Minibinder design against a ribosomal protein bS18 acetyltransferase

Target, the [ribosomal protein bS18]-alanine N-acetyltransferase from Zetaproteobacteria: MGLNYRSGTIDDIEHVFRLSRLVLDEAWSKNVMLQSLQVGYDLYVCYQETMLAGYVLSQDILLETQIMQVCVHQDVRGMGVGKTLMLMLMQDKQDADELMLEVRSSNALAQGFYAHLGFKQAGVRPNYYSKTKTKPREDAVVMVYSPA

Starting minibinder, 73 residues: MNPYLRREYELRQIAKRLEKELAEELAKGNADSAKTKSLIAQLAIVKDEMLYVKDKFKAFHRNGGGANDSLAQ

Structure prediction before any mutation:
């Protein structure tokens, strides 16, 4: 019934992998996702009972936090899962100099979501995303947030 | 293991050691010493290499990053 938020572990990887395949054009392999946690990437998860409702995956390079993936299950749209997960990460990383992410230039909804959280466009990486089965090659918008 | 992830881990261990050494020197009041300046320079080099390795990892996995359309709801 309710939404349960916590830090993720390697035990969450099967659920994370399955959700990533549902929502990302070309999900990372399960082994690469597992290895990322083994080498120190951070995972934040939200469950609705046994269903993974969403997750965020990030990596720290010194005082720069790179947000690698943000995924929310379509069945829980409008419930604030993405916002709450991002706020958890932003709280956890309040000592960082900068948080940054890339997002498809065509994904205006995600860009608006990050802007509402206080991220600002800082640049463009031309032709960053390669062609997929469903999408052409396209630019990435780089967005950054500077904690207080 | 993915070679870029392994290299990220190795670089993170080096950075942790250098950060600890720098913190120890600053606690001794050695902010202007040659050793402190060398540690700061070494950390800058490690950061640059970590960013390079991350960009290589991202080049192989770039389509699997970012947010999905469900976030706007």
């Amino acid at each position: 019934m309710g939404l349960n938020y916590r830090s993720g572990t390697i035990d969450d990887i099967e659920h994370v992998f399955r959700l990533s395949r549902l929502v990302l054009d070309e999900a990372w392999s399960k082994n690469v996702m597992l290895q990322s946690l083994q080498v120190g990437y951070d995972l934040y998860v939200c469950y609705q009972e046994t269903m993974l409702a969403g997750y965020v995956l990030s990596q720290d390079i010194l005082l720069e936090t790179q947000i690698m993936q943000v995924c929310v299950h379509q069945d829980v749209r409008g419930m604030g899962v993405g916002k709450t997960l991002m706020l958890m990460l932003m709280q956890d990383k309040q000592d960082a100099d900068e948080l940054m992410l890339e997002v498809r230039s065509s994904n205006a909804l995600a860009q608006g979501f990050y802007a509402h959280l206080g991220f600002k466009q800082a640049g463009v990486r031309p032709n960053y995303y390669s062609k997929t089965k469903t999408k052409p090659r396209e630019d990435a918008v780089v967005m950054v947030y500077s904690p207080a | 293991m993915n070679p870029y992830l392994r290299r990220e881990y190795e670089l993170r261990q080096i950075a942790k050691r250098l950060e600890k050494e720098l913190a120890e020197e600053l606690a001794k009041g050695n902010a202007d010493s040659a050793k402190t300046k060398s540690l700061i320079a070494q950390l800058a080099i490690v950061k640059d290499e970590m960013l390079y390795v991350k960009d290589k990892f991202k080049a192989f996995h770039r389509n699997g990053g970012g947010a999905n359309d469900s976030l706007a709801q």

The site ran from a target helix bearing V32, Q35, S36 and V39, across strands bearing I61, Q66, M68 and E102, to loops around W28 and Y128. The binder's first helix lay against target V39 and Y41, its second stretched from target L62 to W28 and Y128, and its short C-terminal helix reached target V70, F113 and Y114. All structures and binding outcomes here were computed, not measured. Each trial was compared with the parent sequence, meaning the best design up to that point.

In trial 1, L5I was predicted to bind more weakly. The leucine, in the first helix, had packed against target Q35, S36, V39 and Y41, and isoleucine kept all but Y41. Binder H61 also lost its backbone hydrogen bond to target W28 and its contact with V32. Branching nearer the backbone may have suited this surface less well, and the swap was dropped.

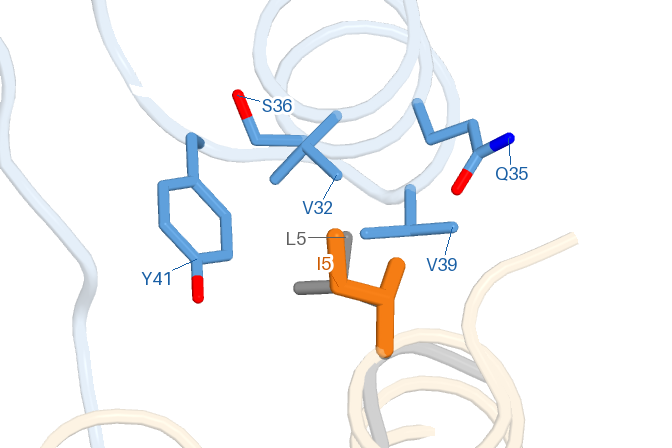
L5I beside target Q35, S36, V39 and Y41, with the old side chain gray, the new one orange and target residues blue. Throughout, dashed lines are the polar contacts of just the one model drawn; the description keeps to bonds found in a majority of the models.

Trial 2, E19Y+G64V+Q73Y, had much lower predicted affinity. Binder Y19 gained packing against target L62 and L63, while Y73 traded a backbone hydrogen bond to target G78 for contact with F113. Binder G64, in the loop after the second helix, had made backbone hydrogen bonds to target E26 and Q69, but valine only grazed W28. Glycine can adopt turns that valine cannot, a possible cause, although no swap was tested alone. None was kept.

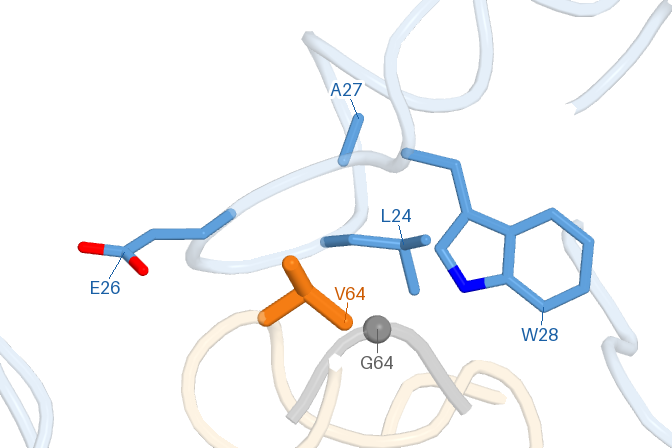
G64V near target L24, E26, A27 and W28.

Q73N, in trial 3, left predicted binding about the same and was not kept. The binder's last residue had made a backbone hydrogen bond to target G78. Asparagine rested against G78 and bonded to the G80 backbone instead, apparently an even exchange.

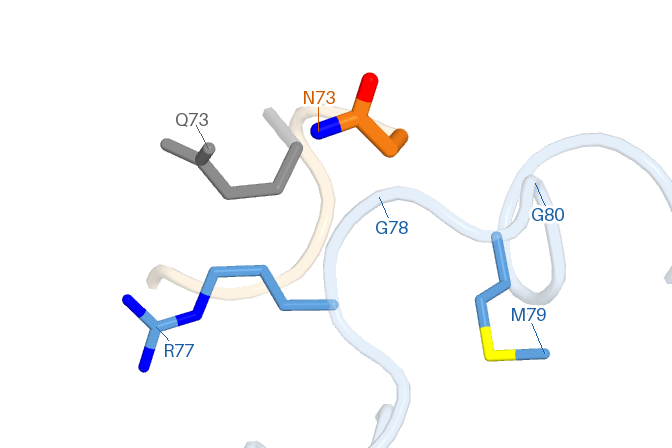
Q73N near target R77, G78, M79 and G80.

In trial 4, M1H+R12D+N68F was predicted to impair binding severely. Binder M1 had covered target Q35 and V39, R12 had hydrogen-bonded to the backbone of target V39 and D60, and N68 had contacted target V23 and V70. Aspartate cannot donate such bonds and might be repelled by D60. However, the variant had no reliable modelled placement, so the cause remained open and the parent sequence stood.

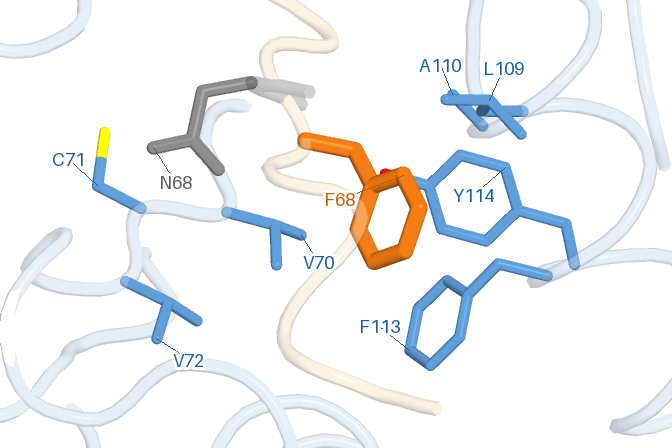
N68F among target V70, V72, L109, F113 and Y114.

Trial 5, F57Y+K58Y+L71V, was predicted to bind far more weakly and was discarded. In the second helix, F57 had packed against target W28, V32 and M68, while K58 had a salt bridge to target E102 and a hydrogen bond to Q66. Binder L71 had touched target V70, V72 and F113. The swaps added a hydroxyl at a hydrophobic patch, removed a paired charge and shortened a nonpolar side chain. With no dependable pose, their effects could not be traced.

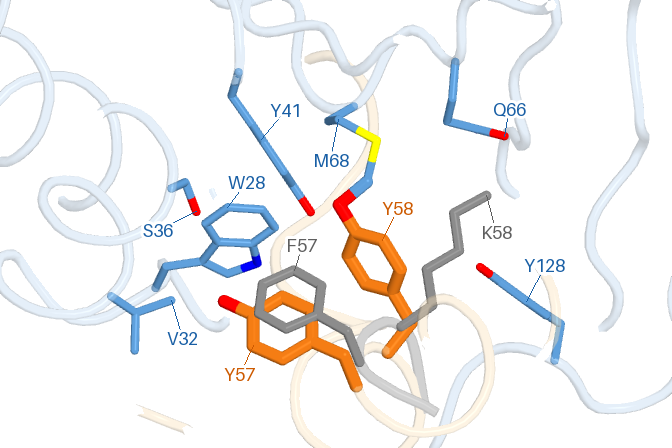
F57Y and K58Y near target W28, V32, Y41, Q66, M68 and Y128.

For K54A, in trial 6, predicted affinity was higher. The lysine, in the second helix, had lain against target I61 and Q66 without a salt bridge, and alanine only brushed the area. Binder F57 gained packing with target Y41, L43 reached target L62, and R12 bonded to target Q59, while E8 and K58 lost their bonds to target Q59 and Q66, respectively. Removing a long, unpaired cation may have let the helices settle more closely. K54A entered the parent sequence.

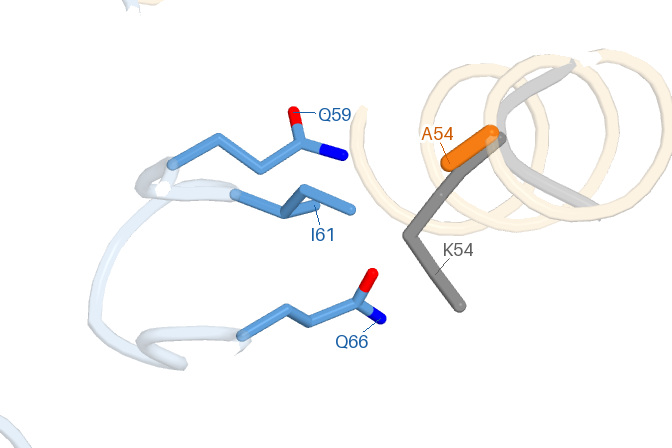
K54A facing target Q59, I61 and Q66.

Trial 7, D55E, made no appreciable difference to predicted binding and was set aside. Either acid at this second-helix position formed a salt bridge with target R125. The longer glutamate also approached the like charge of target E102, which may have offset a new backbone hydrogen bond from binder G64 to target W28.

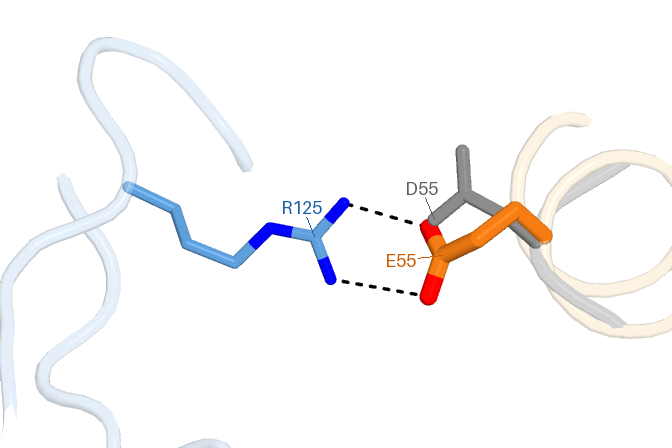
D55E beside target R125.

With R12S, in trial 8, predicted affinity was essentially unchanged. Serine lost the arginine's hydrogen bonds to target Q59 and the backbone of V39 and D60. Meanwhile binder E8 regained its bond to target Q59, and binder K58 its bond to target Q66, perhaps in compensation. The arginine stayed, but it seemed less important than its contacts had suggested.

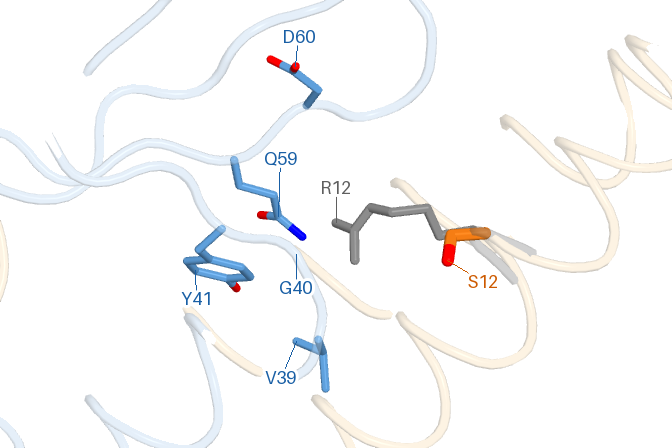
R12S near target V39, G40, Q59 and D60.

In trial 9, E8Q was predicted to improve binding. Like glutamate, the glutamine in the first helix packed against target Y41 and hydrogen-bonded to it. Binder R12 gave up target Q59 and lay against G40, and binder K58 recovered its bond to target Q66. A neutral amide may be cheaper to bury beside Y41 than a carboxylate, since it makes the same contacts without taking a charge out of water. E8Q joined K54A in the parent sequence.

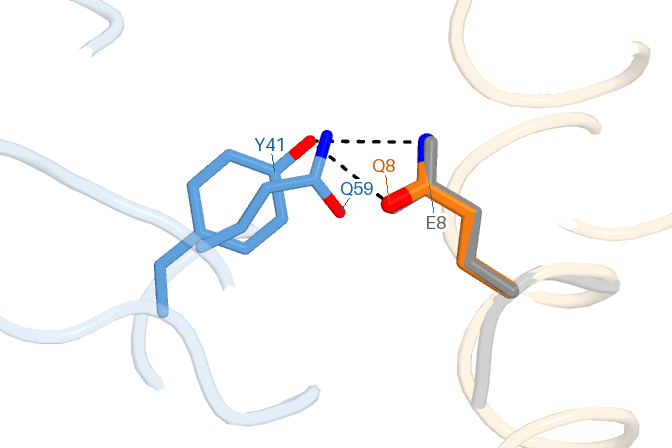
E8Q beside target Y41 and Q59.

Predicted binding held steady with A67S in trial 10. Serine, in the C-terminal helix, kept alanine's packing against target Y114 and added a hydrogen bond to it, while binder L43 lost touch with target L62. The new bond may only have replaced one to water. Alanine was retained.

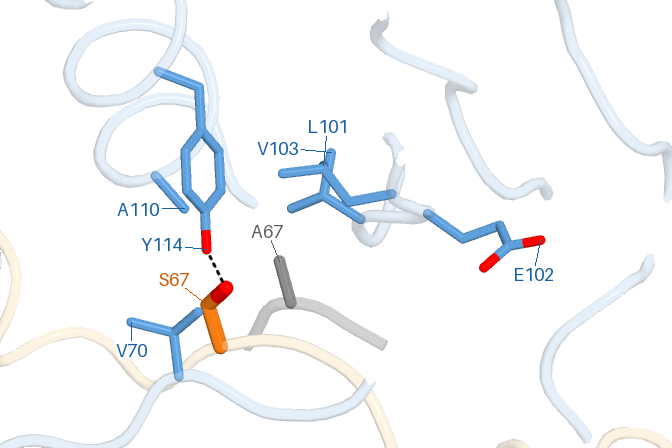
A67S near target V70, V103, A110 and Y114.

Trial 11, R6K, was predicted to bind about as tightly as the parent sequence and was not adopted. Neither side chain at this first-helix position made lasting contact with the target, and the charge was conserved.

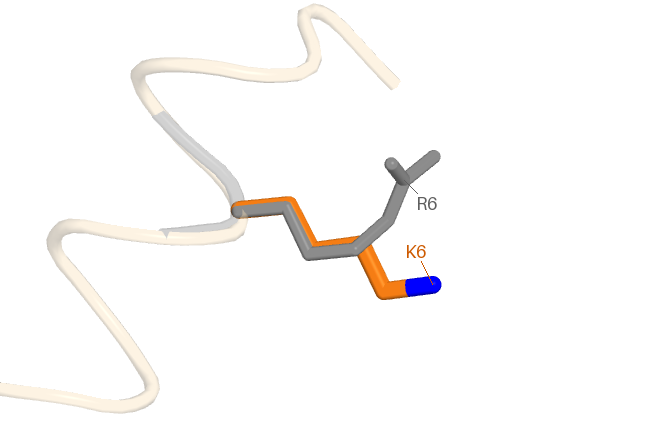
R6K, with no target residue close enough to be drawn.

F57M+K58H+A67F, in trial 12, lowered predicted affinity sharply and was dropped. Binder M57 lost the ring's packing against target W28 and V32 and only skimmed Y41. Binder H58 touched target M68 and Y128 but lacked the E102 salt bridge and Q66 hydrogen bond. Binder F67 gained contact with target V70, A110 and F113. The losses in the second helix plausibly outweighed that gain, though the swaps were not separated.

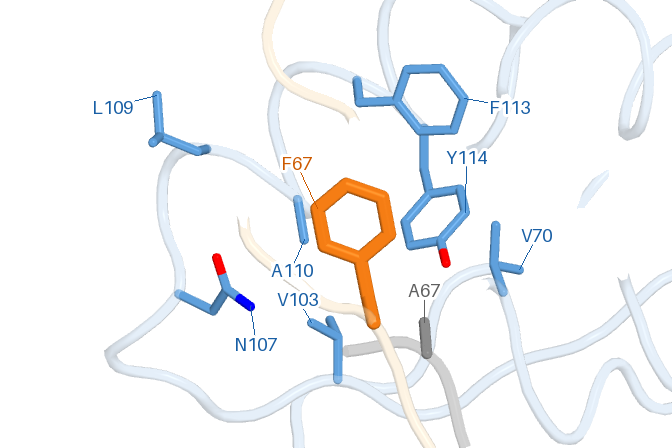
A67F among target V70, A110, F113 and Y114.

In trial 13, D32K had little effect on predicted binding and was left out. This position, in the loop between the binder's long helices, had no stable target contact with either charge.

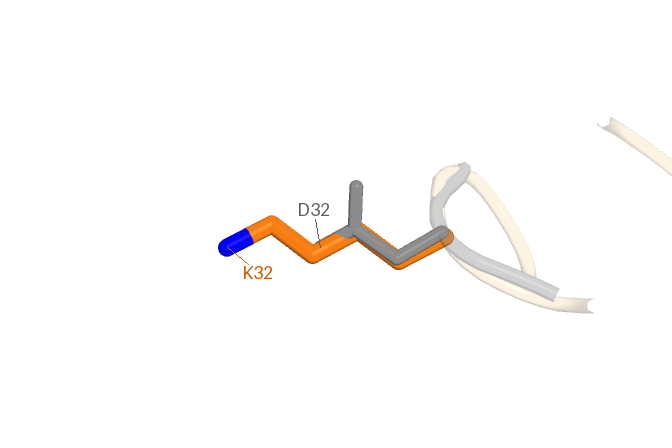
D32K, with no target residue near enough to be drawn.

Trial 14, G65A, left predicted affinity where it was. At the start of the C-terminal helix, both residues made only glancing contact with target W28, M68, Q69 and Y129. The methyl group apparently fitted without adding useful packing, and glycine stayed.

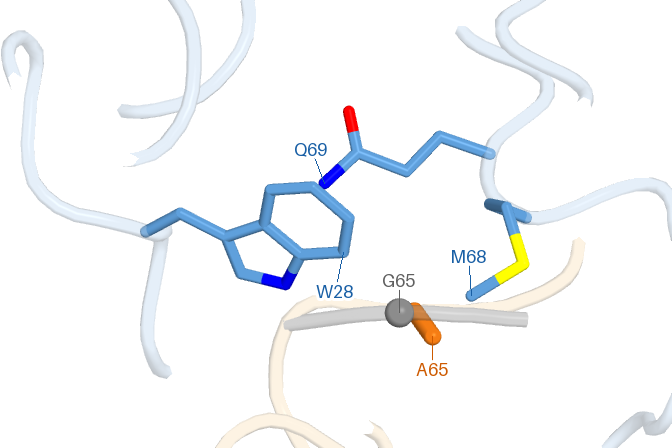
G65A near target W28, M68 and Q69.

In trial 15, Y9M+L51W+F57K was predicted to bind much more weakly, and the parent sequence stood. Binder Y9 had packed against target V39, L51 against target I61, and F57 against target W28 and V32. The variant could not be placed with confidence. A charge on the hydrophobic patch or a bulky tryptophan against I61 could have been responsible, but neither was isolated.

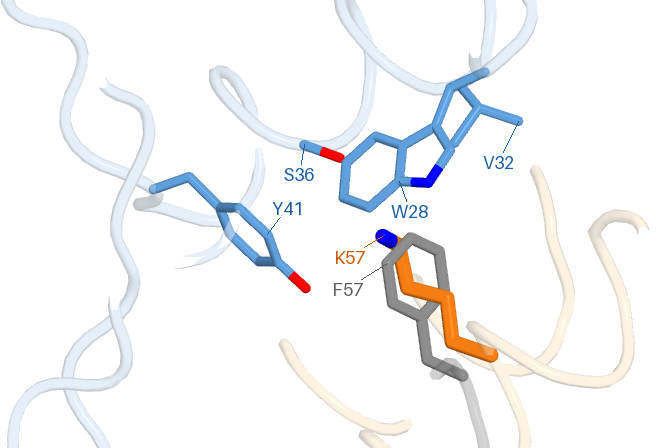
F57K facing target W28, V32, S36 and Y41.

Trial 16, H61L+N68K+A72S, was predicted to bind more tightly, and the pose shifted. At the end of the second helix, L61 still packed against target W28 but lacked the histidine's V32 contact and backbone bond to W28. Binder N68 had by then only grazed the target, and A72 had touched target L109; neither replacement made lasting contact. Binder R62 gained hydrogen bonds to target Y128 and S130, while binder D55 lost its salt bridge to target R125 and binder N63 let go of target E26. Leucine may suit the tryptophan ring, or the altered tail may have allowed a better seating. No swap could be credited alone, and all three entered the parent sequence.

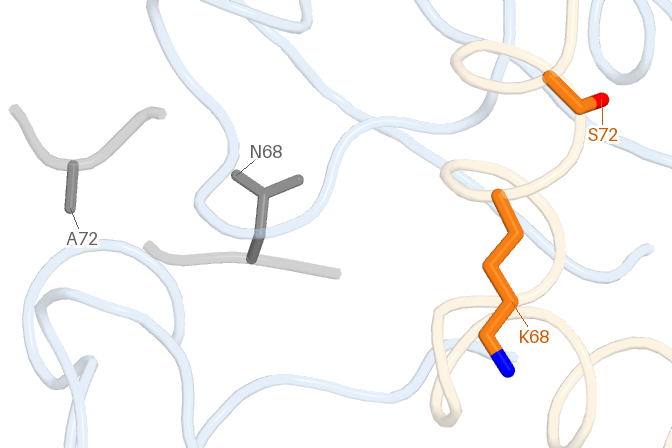
N68K and A72S, with the old binder laid onto the new pose and no target residue close enough to be drawn.

For L61I, in trial 17, predicted affinity was similar. Isoleucine also packed against target W28, and binder R62 picked up contact with target Y129. Either aliphatic shape seemed to serve, and leucine remained.

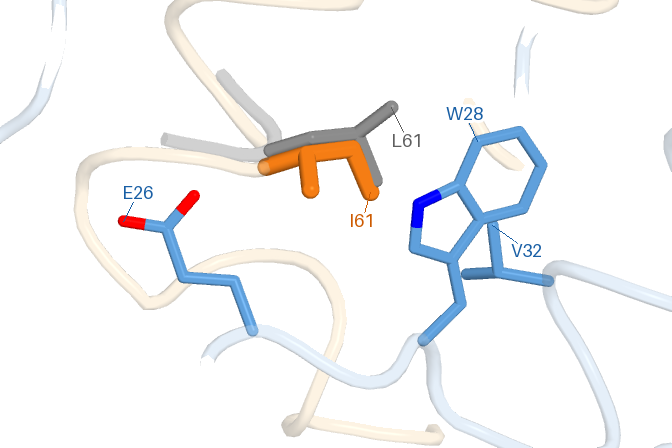
L61I near target E26, W28 and V32.

In trial 18, D69E neither improved nor impaired predicted binding and was not kept. In the C-terminal helix, aspartate had brushed target S29 and glutamate brushed L24, so neither appeared to contribute much. Binder R62 exchanged its backbone bond to target S130 for packing against Y129.

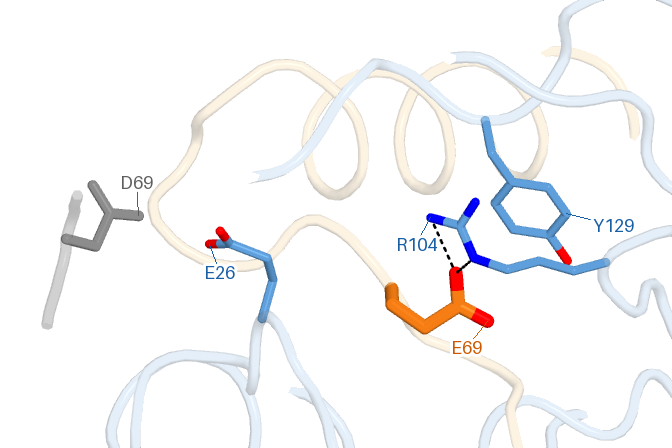
D69E near target E26, R104 and Y129, with the old binder laid onto the new pose.

Trial 19, E19K, brought no clear change in predicted affinity and was not adopted. Lysine, in the first helix, packed against target L62, which glutamate had scarcely reached. Binder R62 again traded target S130 for Y129. The extra packing was probably too peripheral to matter.

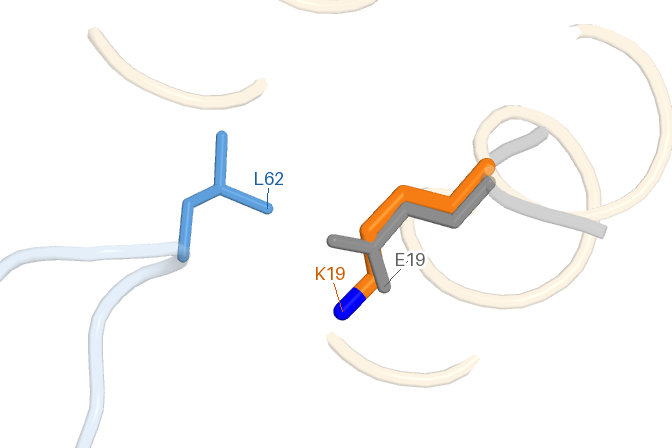
E19K beside target L62.

The best design came from trial 16 and carried E8Q+K54A+H61L+N68K+A72S. It was predicted to bind far more tightly than the starting design, with a confidently modelled interface.

Final sequence: MNPYLRRQYELRQIAKRLEKELAEELAKGNADSAKTKSLIAQLAIVKDEMLYVADKFKAFLRNGGGAKDSLSQ

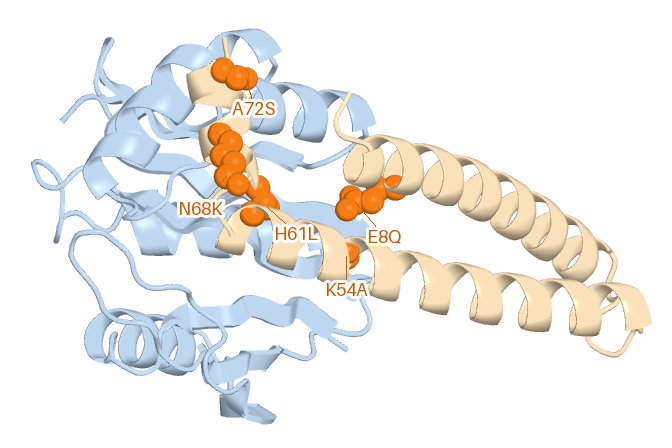
The final complex, with the target pale blue, the binder pale orange and side chains that differ from the start as orange spheres.

The predictions favored an interface carried by the two long helices. In the first, binder M1, L5 and Y9 covered the target surface around V39, with leucine preferred to isoleucine at position 5 and neutral glutamine to glutamate at position 8, beside target Y41. In the second, binder M50 and L51 supplied nonpolar packing against target I61, and alanine was preferred to lysine at position 54. Binder F57 and an aliphatic residue at 61 covered target W28, K58 paired with target E102 and Q66, and R62 bonded to the target's Y128 loop.

The predictions argued for caution in replacing binder F57, K58 or G64, or putting an acid at position 12, although these were only tried in combinations. Conservative swaps in the C-terminal helix, which ended with little target contact, and charge reversals at binder positions 19 and 32 offered no predicted gain.